The target is a helix-turn-helix domain-containing protein from Bacillota.

Target sequence: MSVAKEIKTYLTANDIKQKWLANKIGIDCDKLSQSLNDKRKLDTEEFAKITIALNVPADTFIKKRDSD

Starting binder sequence: MVEDAISALRDFIEAVRSRDPRRARRALRRHRRAARRILRSPEVSPELRRAIDRILRSFRELPFYSPRGKILLAAAAIYQLREAA

The predicted pose of the binder on its target:
């Protein structure tokens, strides 16, 4: 599952609106939506700001390669 | 000094993007040294101490992430240090 998909799943599970998140981090809501739907690559600045706004560890959304 | 810790993370990101594992290892060592210097300072704030501890903990698992994962973690760490400084 991509980082964008992990973030989308987290927002849905915690009842957090994408518009609220876009406003919190200061980016256009359409641009955030495109990034979270894998229509654009989520850049490092967007990712960092998302983790700070949600107040979670950055590795919350990043899968390790090693399953075993 | 927070700036040294941040500069090392920027170098780490560039090294990963350039597929330069020796540079990446050197940058990570530099970051750890800078972070330890901050932790030894009697003037370190509780907020900055917590940020550094969180970053160092997550970086213990760094070899298990893809190049993109490494870059995202390092970028997030830069922003966390700026917020805490």
């Amino acid at each position: 599952m991509s980082v964008a998909k992990e973030i989308k799943t987290y927002l849905t599970a915690n009842d957090i609106k994408q518009k609220w998140l876009a406003n919190k981090i200061g980016i256009d809501c359409d641009k955030l939506s495109q990034s979270l739907n894998d229509k654009r690559k989520l850049d490092t600045e967007e990712f960092a700001k998302i983790t700070i706004a949600l107040n979670v560890p950055a590795d919350t959304f990043i899968k390790k390669r090693d399953s075993d | 000094m927070v700036e040294d810790a941040i500069s090392a993370l920027r170098d780490f990101i560039e090294a990963v993007r350039s597929r330069d594992p020796r540079r990446a290892r050197r940058a990570l060592r530099r970051h750890r040294r800078a972070a330890r210097r901050i932790l030894r300072s009697p003037e370190v704030s509780p907020e900055l101490r917590r940020a550094i501890d969180r970053i160092l903990r997550s970086f213990r698992e760094l070899p298990f992430y893809s190049p993109r994962g490494k870059i995202l973690l390092a970028a997030a760490a830069i922003y966390q240090l700026r917020e805490a400084a």

All structures and binding outcomes here are computed predictions, not measurements.

## Mutant 1

Problem: In binder helix 3, Arg54 grazes target Asn55 and Pro57, and Ser58 grazes target Asp59. What do R54S and S58A do?

Solution: They are predicted to improve binding, and this mutant becomes the incumbent. Ser54 only brushes Pro57, while Ala58 settles against Asp59, perhaps reflecting a closer fit.

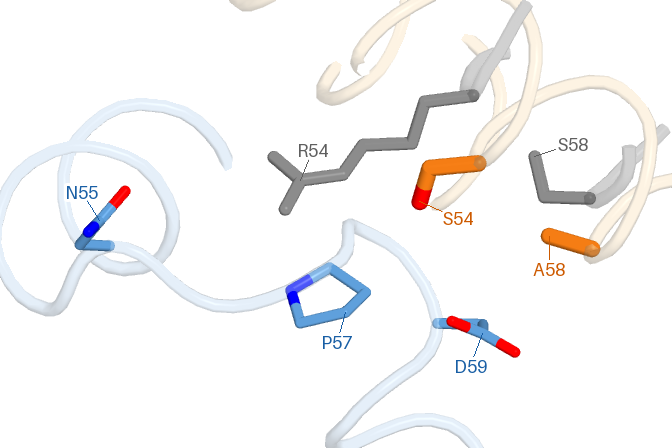
R54S and S58A (old side chains gray, new orange) beside target Asn55, Pro57 and Asp59 (blue). Throughout, dashed lines are the polar contacts of just the one model drawn; the description keeps to bonds found in a majority of the models.

## Mutant 2

Problem: Binder loop residue Tyr65 rests on target Ile62, Lys63 and Lys64; Ala76, in binder helix 4, meets target Phe47, Ala48 and Ala58. How do Y65R and A76I fare?

Solution: The predicted loss is large. No reliable pose emerges, but isoleucine may overfill a space suited to alanine.

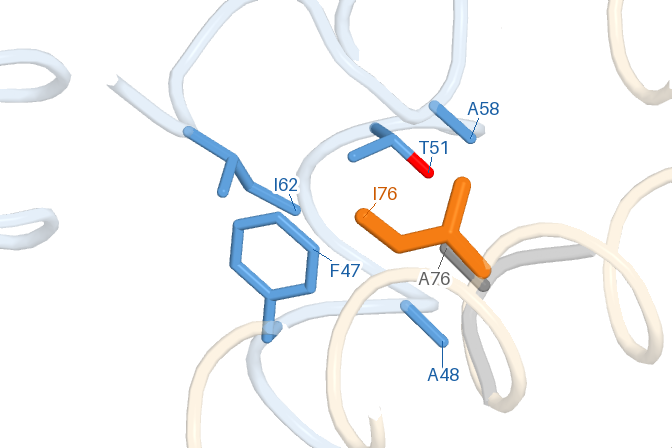
A76I, overlaid on the incumbent's pose, near target Phe47, Ala48 and Ala58.

## Mutant 3

Problem: Binder Tyr65 lies along target Ile62 to Lys64, and helix 4's Gly69 skims that Ile62. What follows from Y65K and G69M?

Solution: This mutant is predicted to bind far more weakly. Lys65 keeps Ile62 and hydrogen-bonds to target Lys63's backbone, while Met69 meets target Val3 and Ile62. Binder Glu61 and Phe64 lose bonds to target Lys64 and Arg65, suggesting a dislodged loop region.

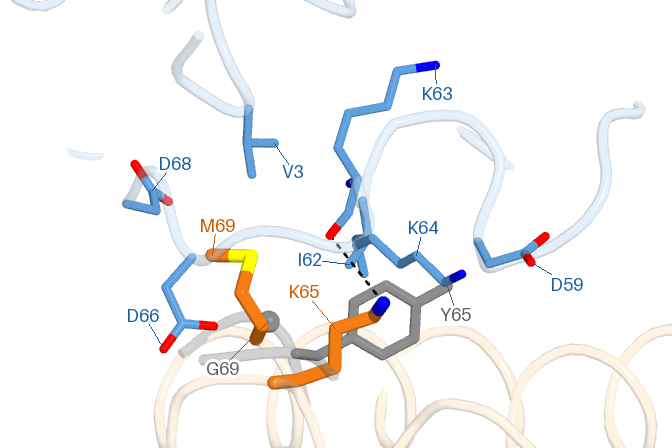
Y65K and G69M with target Val3, Ile62, Lys63 and Lys64.

## Mutant 4

Problem: In binder helix 4, Pro67 brushes target Arg65, while Gln80 touches target Ala58 and hydrogen-bonds to Thr51 and the Val56 backbone. What about P67I and Q80F?

Solution: They are predicted to diminish binding sharply, leaving the pose uncertain. One plausible cause is that phenylalanine cannot make glutamine's hydrogen bonds.

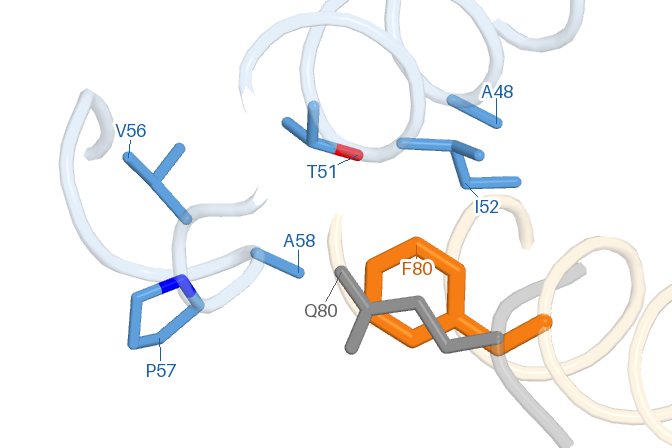
Q80F near target Thr51, Val56 and Ala58.

## Mutant 5

Problem: Binder Phe64, in helix 3, contacts target Lys64 and shares a backbone hydrogen bond with Arg65. Binder Leu72, in helix 4, covers target Val3, Thr44 and Phe47. What do F64T and L72E bring?

Solution: The result is a much poorer predicted binder, with no dependable placement. Putting glutamate's charge against a largely nonpolar patch is probably costly.

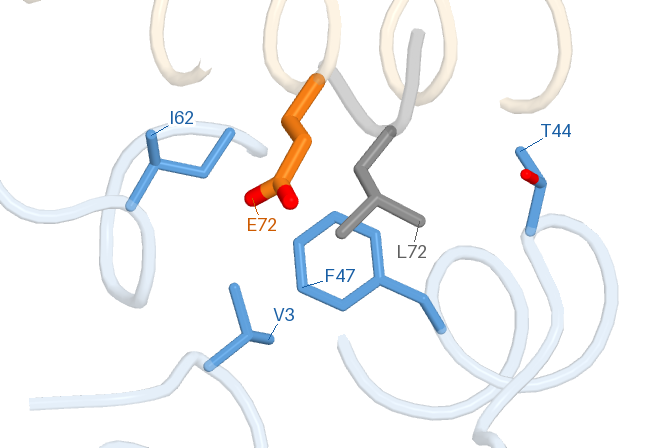
L72E facing target Val3, Thr44 and Phe47.

## Mutant 6

Problem: Along binder helix 4, Ala75 meets target Thr44, and Glu83 meets target Ile52. How do A75G and E83S compare?

Solution: They are predicted to impair binding severely. Gly75 just grazes target Ala48, and Ser83 hardly reaches Ile52. Shorter side chains likely sacrifice packing, and glycine may loosen the helix.

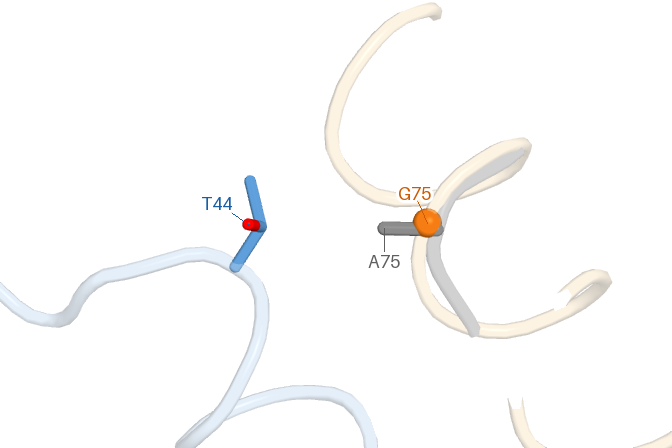
A75G beside target Thr44.

## Mutant 7

Problem: Binder Ala58 rests on target Asp59, and binder Gln80 bonds to target Thr51 and Val56. What happens with A58H and Q80Y?

Solution: A large predicted loss follows. His58 hydrogen-bonds to Asp59, and Tyr80 to Thr51, but the Val56 backbone bond disappears and binder Glu83 loses its packing on target Ile52. The rings may be too bulky here.

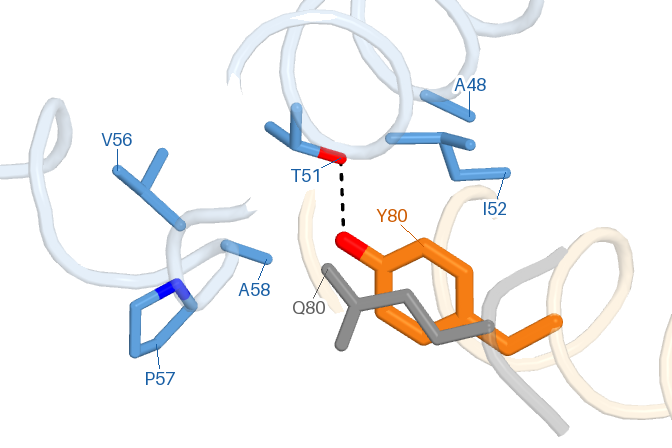
Q80Y among target Thr51, Ile52, Val56 and Ala58.

## Mutant 8

Problem: Binder loop residue Ser66 skims target Arg65; Tyr79, in binder helix 4, spans target Glu45, Ala48, Lys49 and Ile52. Where do S66Y and Y79V lead?

Solution: They are predicted to boost binding, and both are kept. Tyr66 lies against target Ile62 and Lys63, while Val79 retains Ala48 and Ile52. Backbone bonding to Arg65 passes from binder Phe64 to Arg60 and Glu61. The new loop packing may help, though neither swap is tested alone.

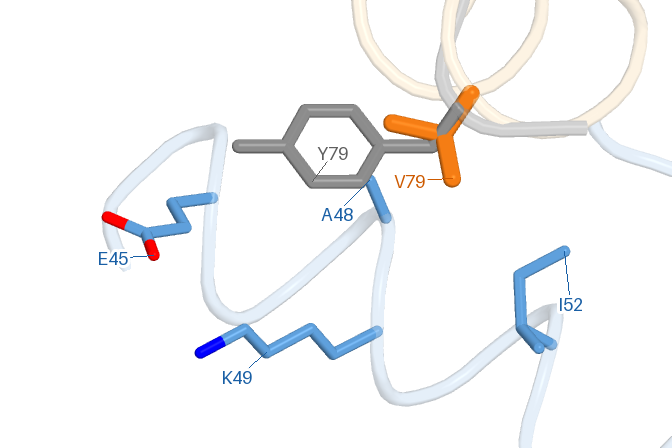
Y79V opposite target Glu45, Ala48, Lys49 and Ile52.

## Mutant 9

Problem: Binder Phe64 now leans on target Arg65, and helix 4's Leu73 on target Ala58, Asp59 and Ile62. What comes of F64K and L73F?

Solution: Predicted binding is far weaker, and the pose is unresolved. Lysine may repel the target's nearby positive charges, or phenylalanine may crowd leucine's site.

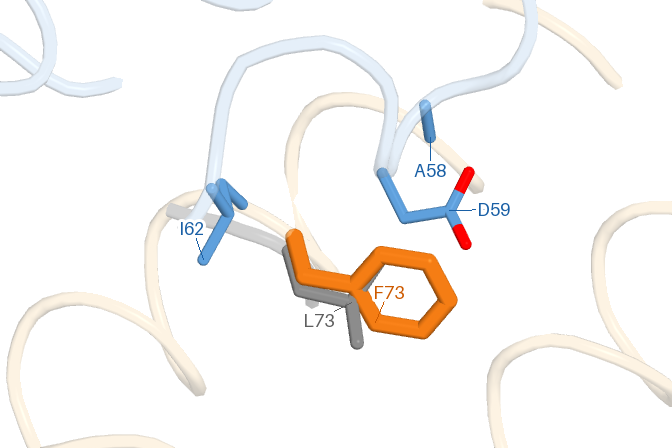
L73F beside target Ala58, Asp59 and Ile62.

## Mutant 10

Problem: Ala77, in binder helix 4, grazes target Ala58. Binder Gln80 bonds to target Thr51 and the backbones of Val56 and Ala58. How do A77V and Q80F perform?

Solution: They give a steep predicted loss, with no trustworthy pose. Removing the amide is again suspect, although valine's branching could also interfere.

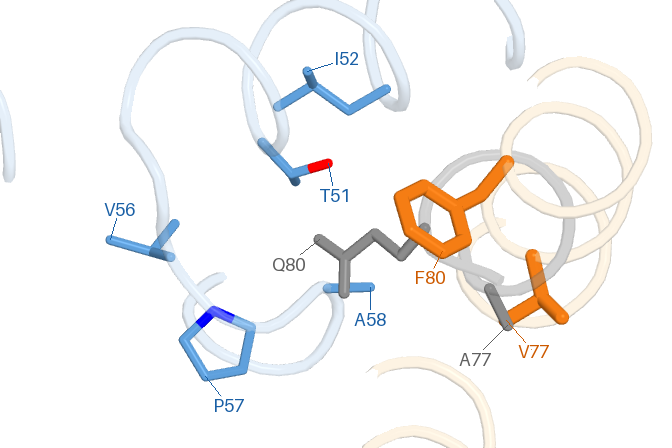
A77V and Q80F near target Thr51, Val56 and Ala58.

## Mutant 11

Problem: Binder Tyr66 contacts target Ile62 and Lys63; binder Leu73 contacts target Ala58, Asp59 and Ile62. What do Y66F and L73I change?

Solution: They are predicted to impair binding greatly. Ile73 keeps leucine's partners, but Phe66 moves to target Arg65, whose backbone bonding returns to binder Phe64. These contacts do not readily explain so large an effect.

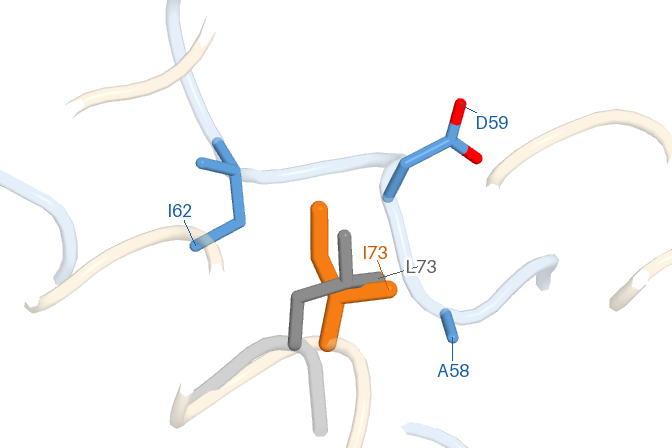
L73I with target Ala58, Asp59 and Ile62.

## Mutant 12

Problem: Arg17, in binder helix 1, brushes target Thr44, while binder Glu83 rests against target Ile52. What results from R17F and E83L?

Solution: This is a far poorer predicted binder. Leucine would seem to suit Ile52, and without a credible pose the cause stays unclear.

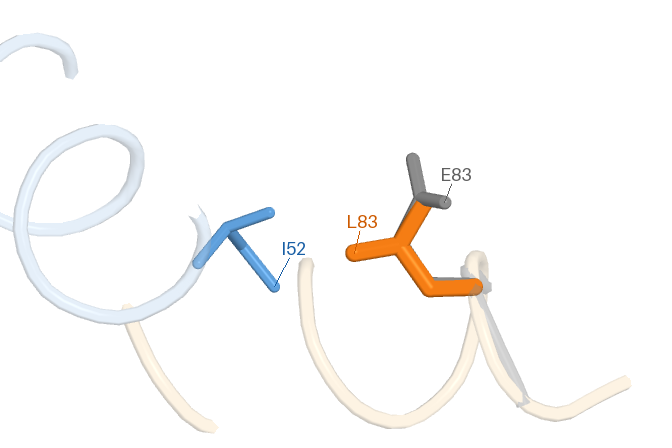
E83L, overlaid on the incumbent's pose, beside target Ile52.

## Mutant 13

Problem: Binder Ser54 and Ala77 lightly touch target Pro57 and Ala58, respectively. What is the effect of S54Y and A77I?

Solution: The swaps are predicted to diminish binding substantially. The binder cannot be placed reliably; possibly these positions lack room for a ring or a branched side chain.

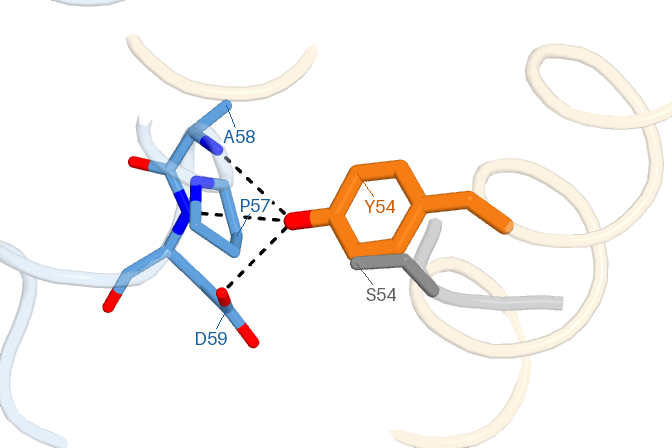
S54Y near target Pro57, Ala58 and Asp59.

## Mutant 14

Problem: Binder Gly69 skims target Ile62, and binder Leu72 covers target Val3, Thr44 and Phe47. How do G69R and L72V turn out?

Solution: The mutant is predicted to bind much more weakly, without a settled pose. Valine may fall short of the nonpolar patch, and arginine may fit poorly beside Ile62.

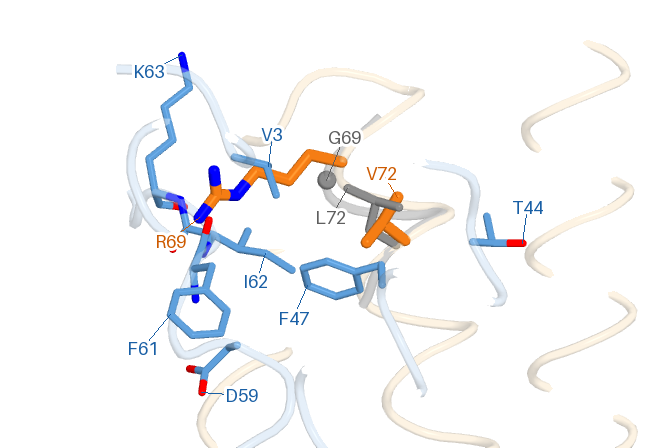
G69R and L72V, overlaid on the incumbent's pose, near target Val3, Thr44, Phe47 and Ile62.

## Mutant 15

Problem: Binder Tyr66 meets target Ile62 and Lys63, while binder Gln80 bonds to target Thr51, Val56 and Ala58. What about Y66F and Q80N?

Solution: A heavy predicted loss results, and the contacts are uncertain. Asparagine's shorter reach may break the bonds, though Y66F also features in an earlier predicted loss.

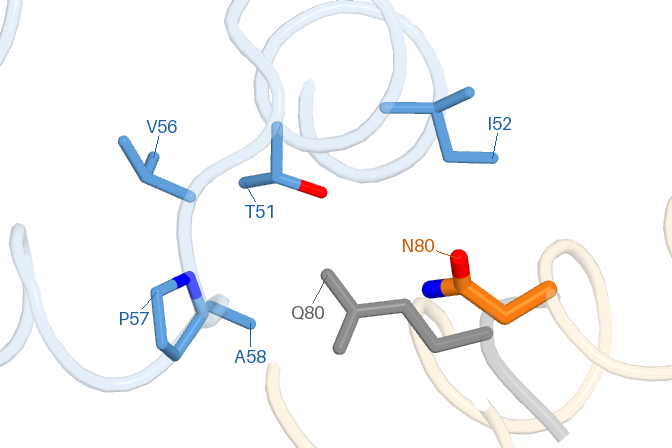
Q80N facing target Thr51, Val56 and Ala58.

## Mutant 16

Problem: Binder Arg17 grazes target Thr44; Pro63, in binder helix 3, nestles against target Lys63, Lys64 and Arg65. What do R17S and P63Y do?

Solution: They are predicted to impair binding badly. Ser17 makes no lasting contact, and Tyr63 merely brushes Arg65, whose backbone bonding shifts to binder Phe64. Losing proline's compact fit may be responsible.

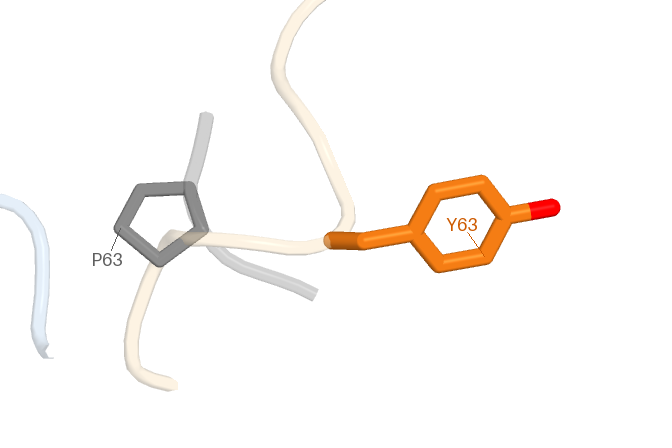
P63Y, with the incumbent overlaid on the mutant's pose and no target residue near enough to draw.

## Mutant 17

Problem: Binder Gly69 scarcely reaches target Ile62, and binder Val79 touches target Ala48 and Ile52. How do G69D and V79L fare?

Solution: This mutant is predicted to bind more tightly and becomes the incumbent. Asp69 presses against Ile62, and Leu79 adds target Lys49. Binder Phe64 takes over backbone bonding to target Arg65, and binder Tyr65 regains Ile62. Fuller packing from either swap may explain the gain.

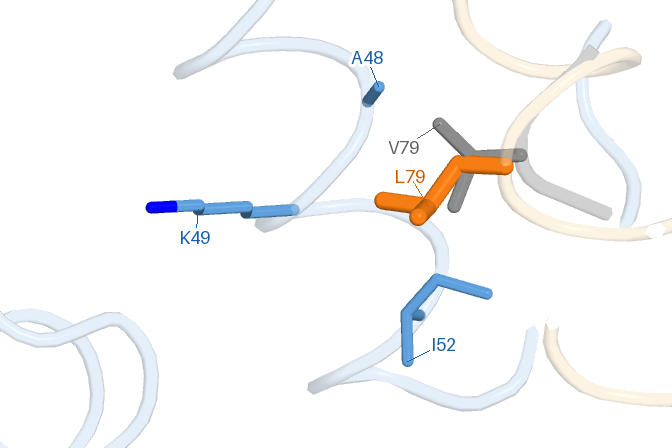
V79L beside target Ala48, Lys49 and Ile52.

## Mutant 18

Problem: Binder Leu72 sits on target Val3, Thr44 and Phe47, while binder Ala77 skims target Ala58. What follows from L72F and A77D?

Solution: The predicted loss is severe. Both new residues keep the same neighbors, but binder Ala76 and Gln80 lose their packing against Ala58, and Gln80's bond to target Thr51 breaks. Added bulk or charge may displace helix 4.

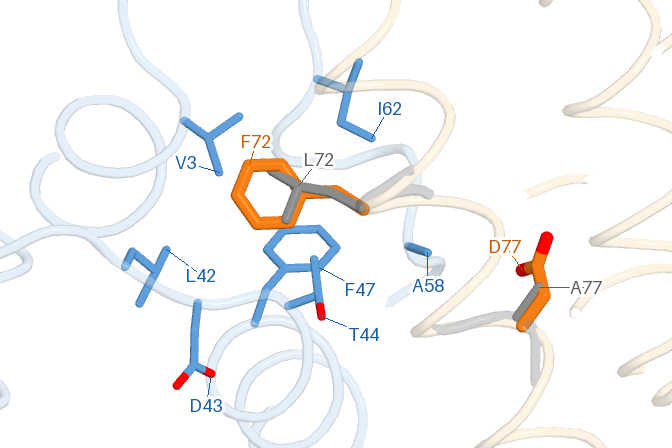
L72F and A77D with target Val3, Thr44, Phe47 and Ala58.

## Mutant 19

Problem: Binder Phe64 touches target Lys64 and bonds to Arg65's backbone; binder Leu79 meets target Ala48, Lys49 and Ile52. What do F64Y and L79Y bring?

Solution: Predicted binding is essentially unchanged, so the incumbent stays. Tyr64 preserves phenylalanine's contacts and Tyr79 adds target Glu45, while binder Gln80 loses target Ile52. Both positions seem to tolerate tyrosine.

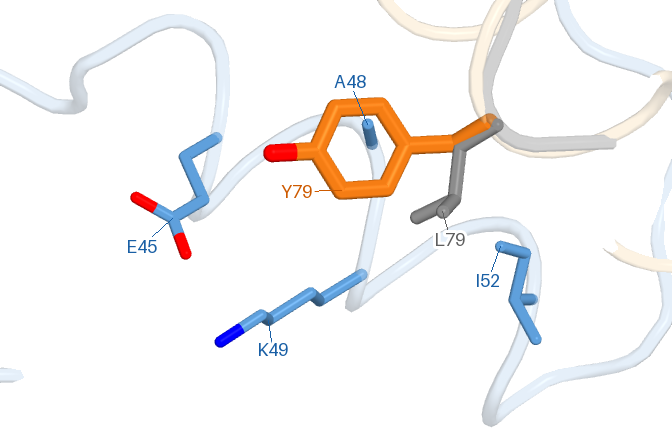
L79Y opposite target Glu45, Ala48, Lys49 and Ile52.

## What the target wants

The best design is mutant 17, a far better predicted binder than the start, with a confidently modelled interface. It carries R54S, S58A, S66Y, G69D and Y79L.

Final binder sequence: MVEDAISALRDFIEAVRSRDPRRARRALRRHRRAARRILRSPEVSPELRRAIDSILRAFRELPFYYPRDKILLAAAAILQLREAA

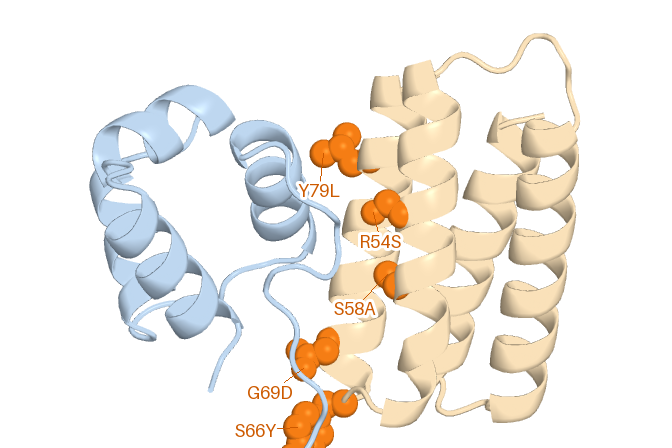
The final complex, with the target pale blue, the binder pale orange and side chains changed from the start as orange spheres.

The predictions favor a closely fitting binder helix 4. Leu72 covers target Val3, Thr44 and Phe47, and Leu73 meets target Ala58, Asp59 and Ile62, with small alanines at binder positions 75 to 77. Binder Gln80 supplies an amide long enough to reach target Thr51 and the Val56 backbone, and binder Glu83 rests on target Ile52. Position 79 is more permissive, accepting valine, leucine or tyrosine against target Ala48 and Ile52.

Toward the target's Asp59 to Arg65 stretch, the favored binder offers Ala58, Pro63, an aromatic ring at 64, tyrosines at 65 and 66, and Asp69, while its Glu61 forms a salt bridge with target Lys64.

Because the swaps come in pairs, individual blame is uncertain. Still, the predictions argue against replacing binder Gln80 or the loop tyrosines, reshaping Leu72 or Leu73, enlarging Ala76 or Ala77, and placing long side chains at position 69.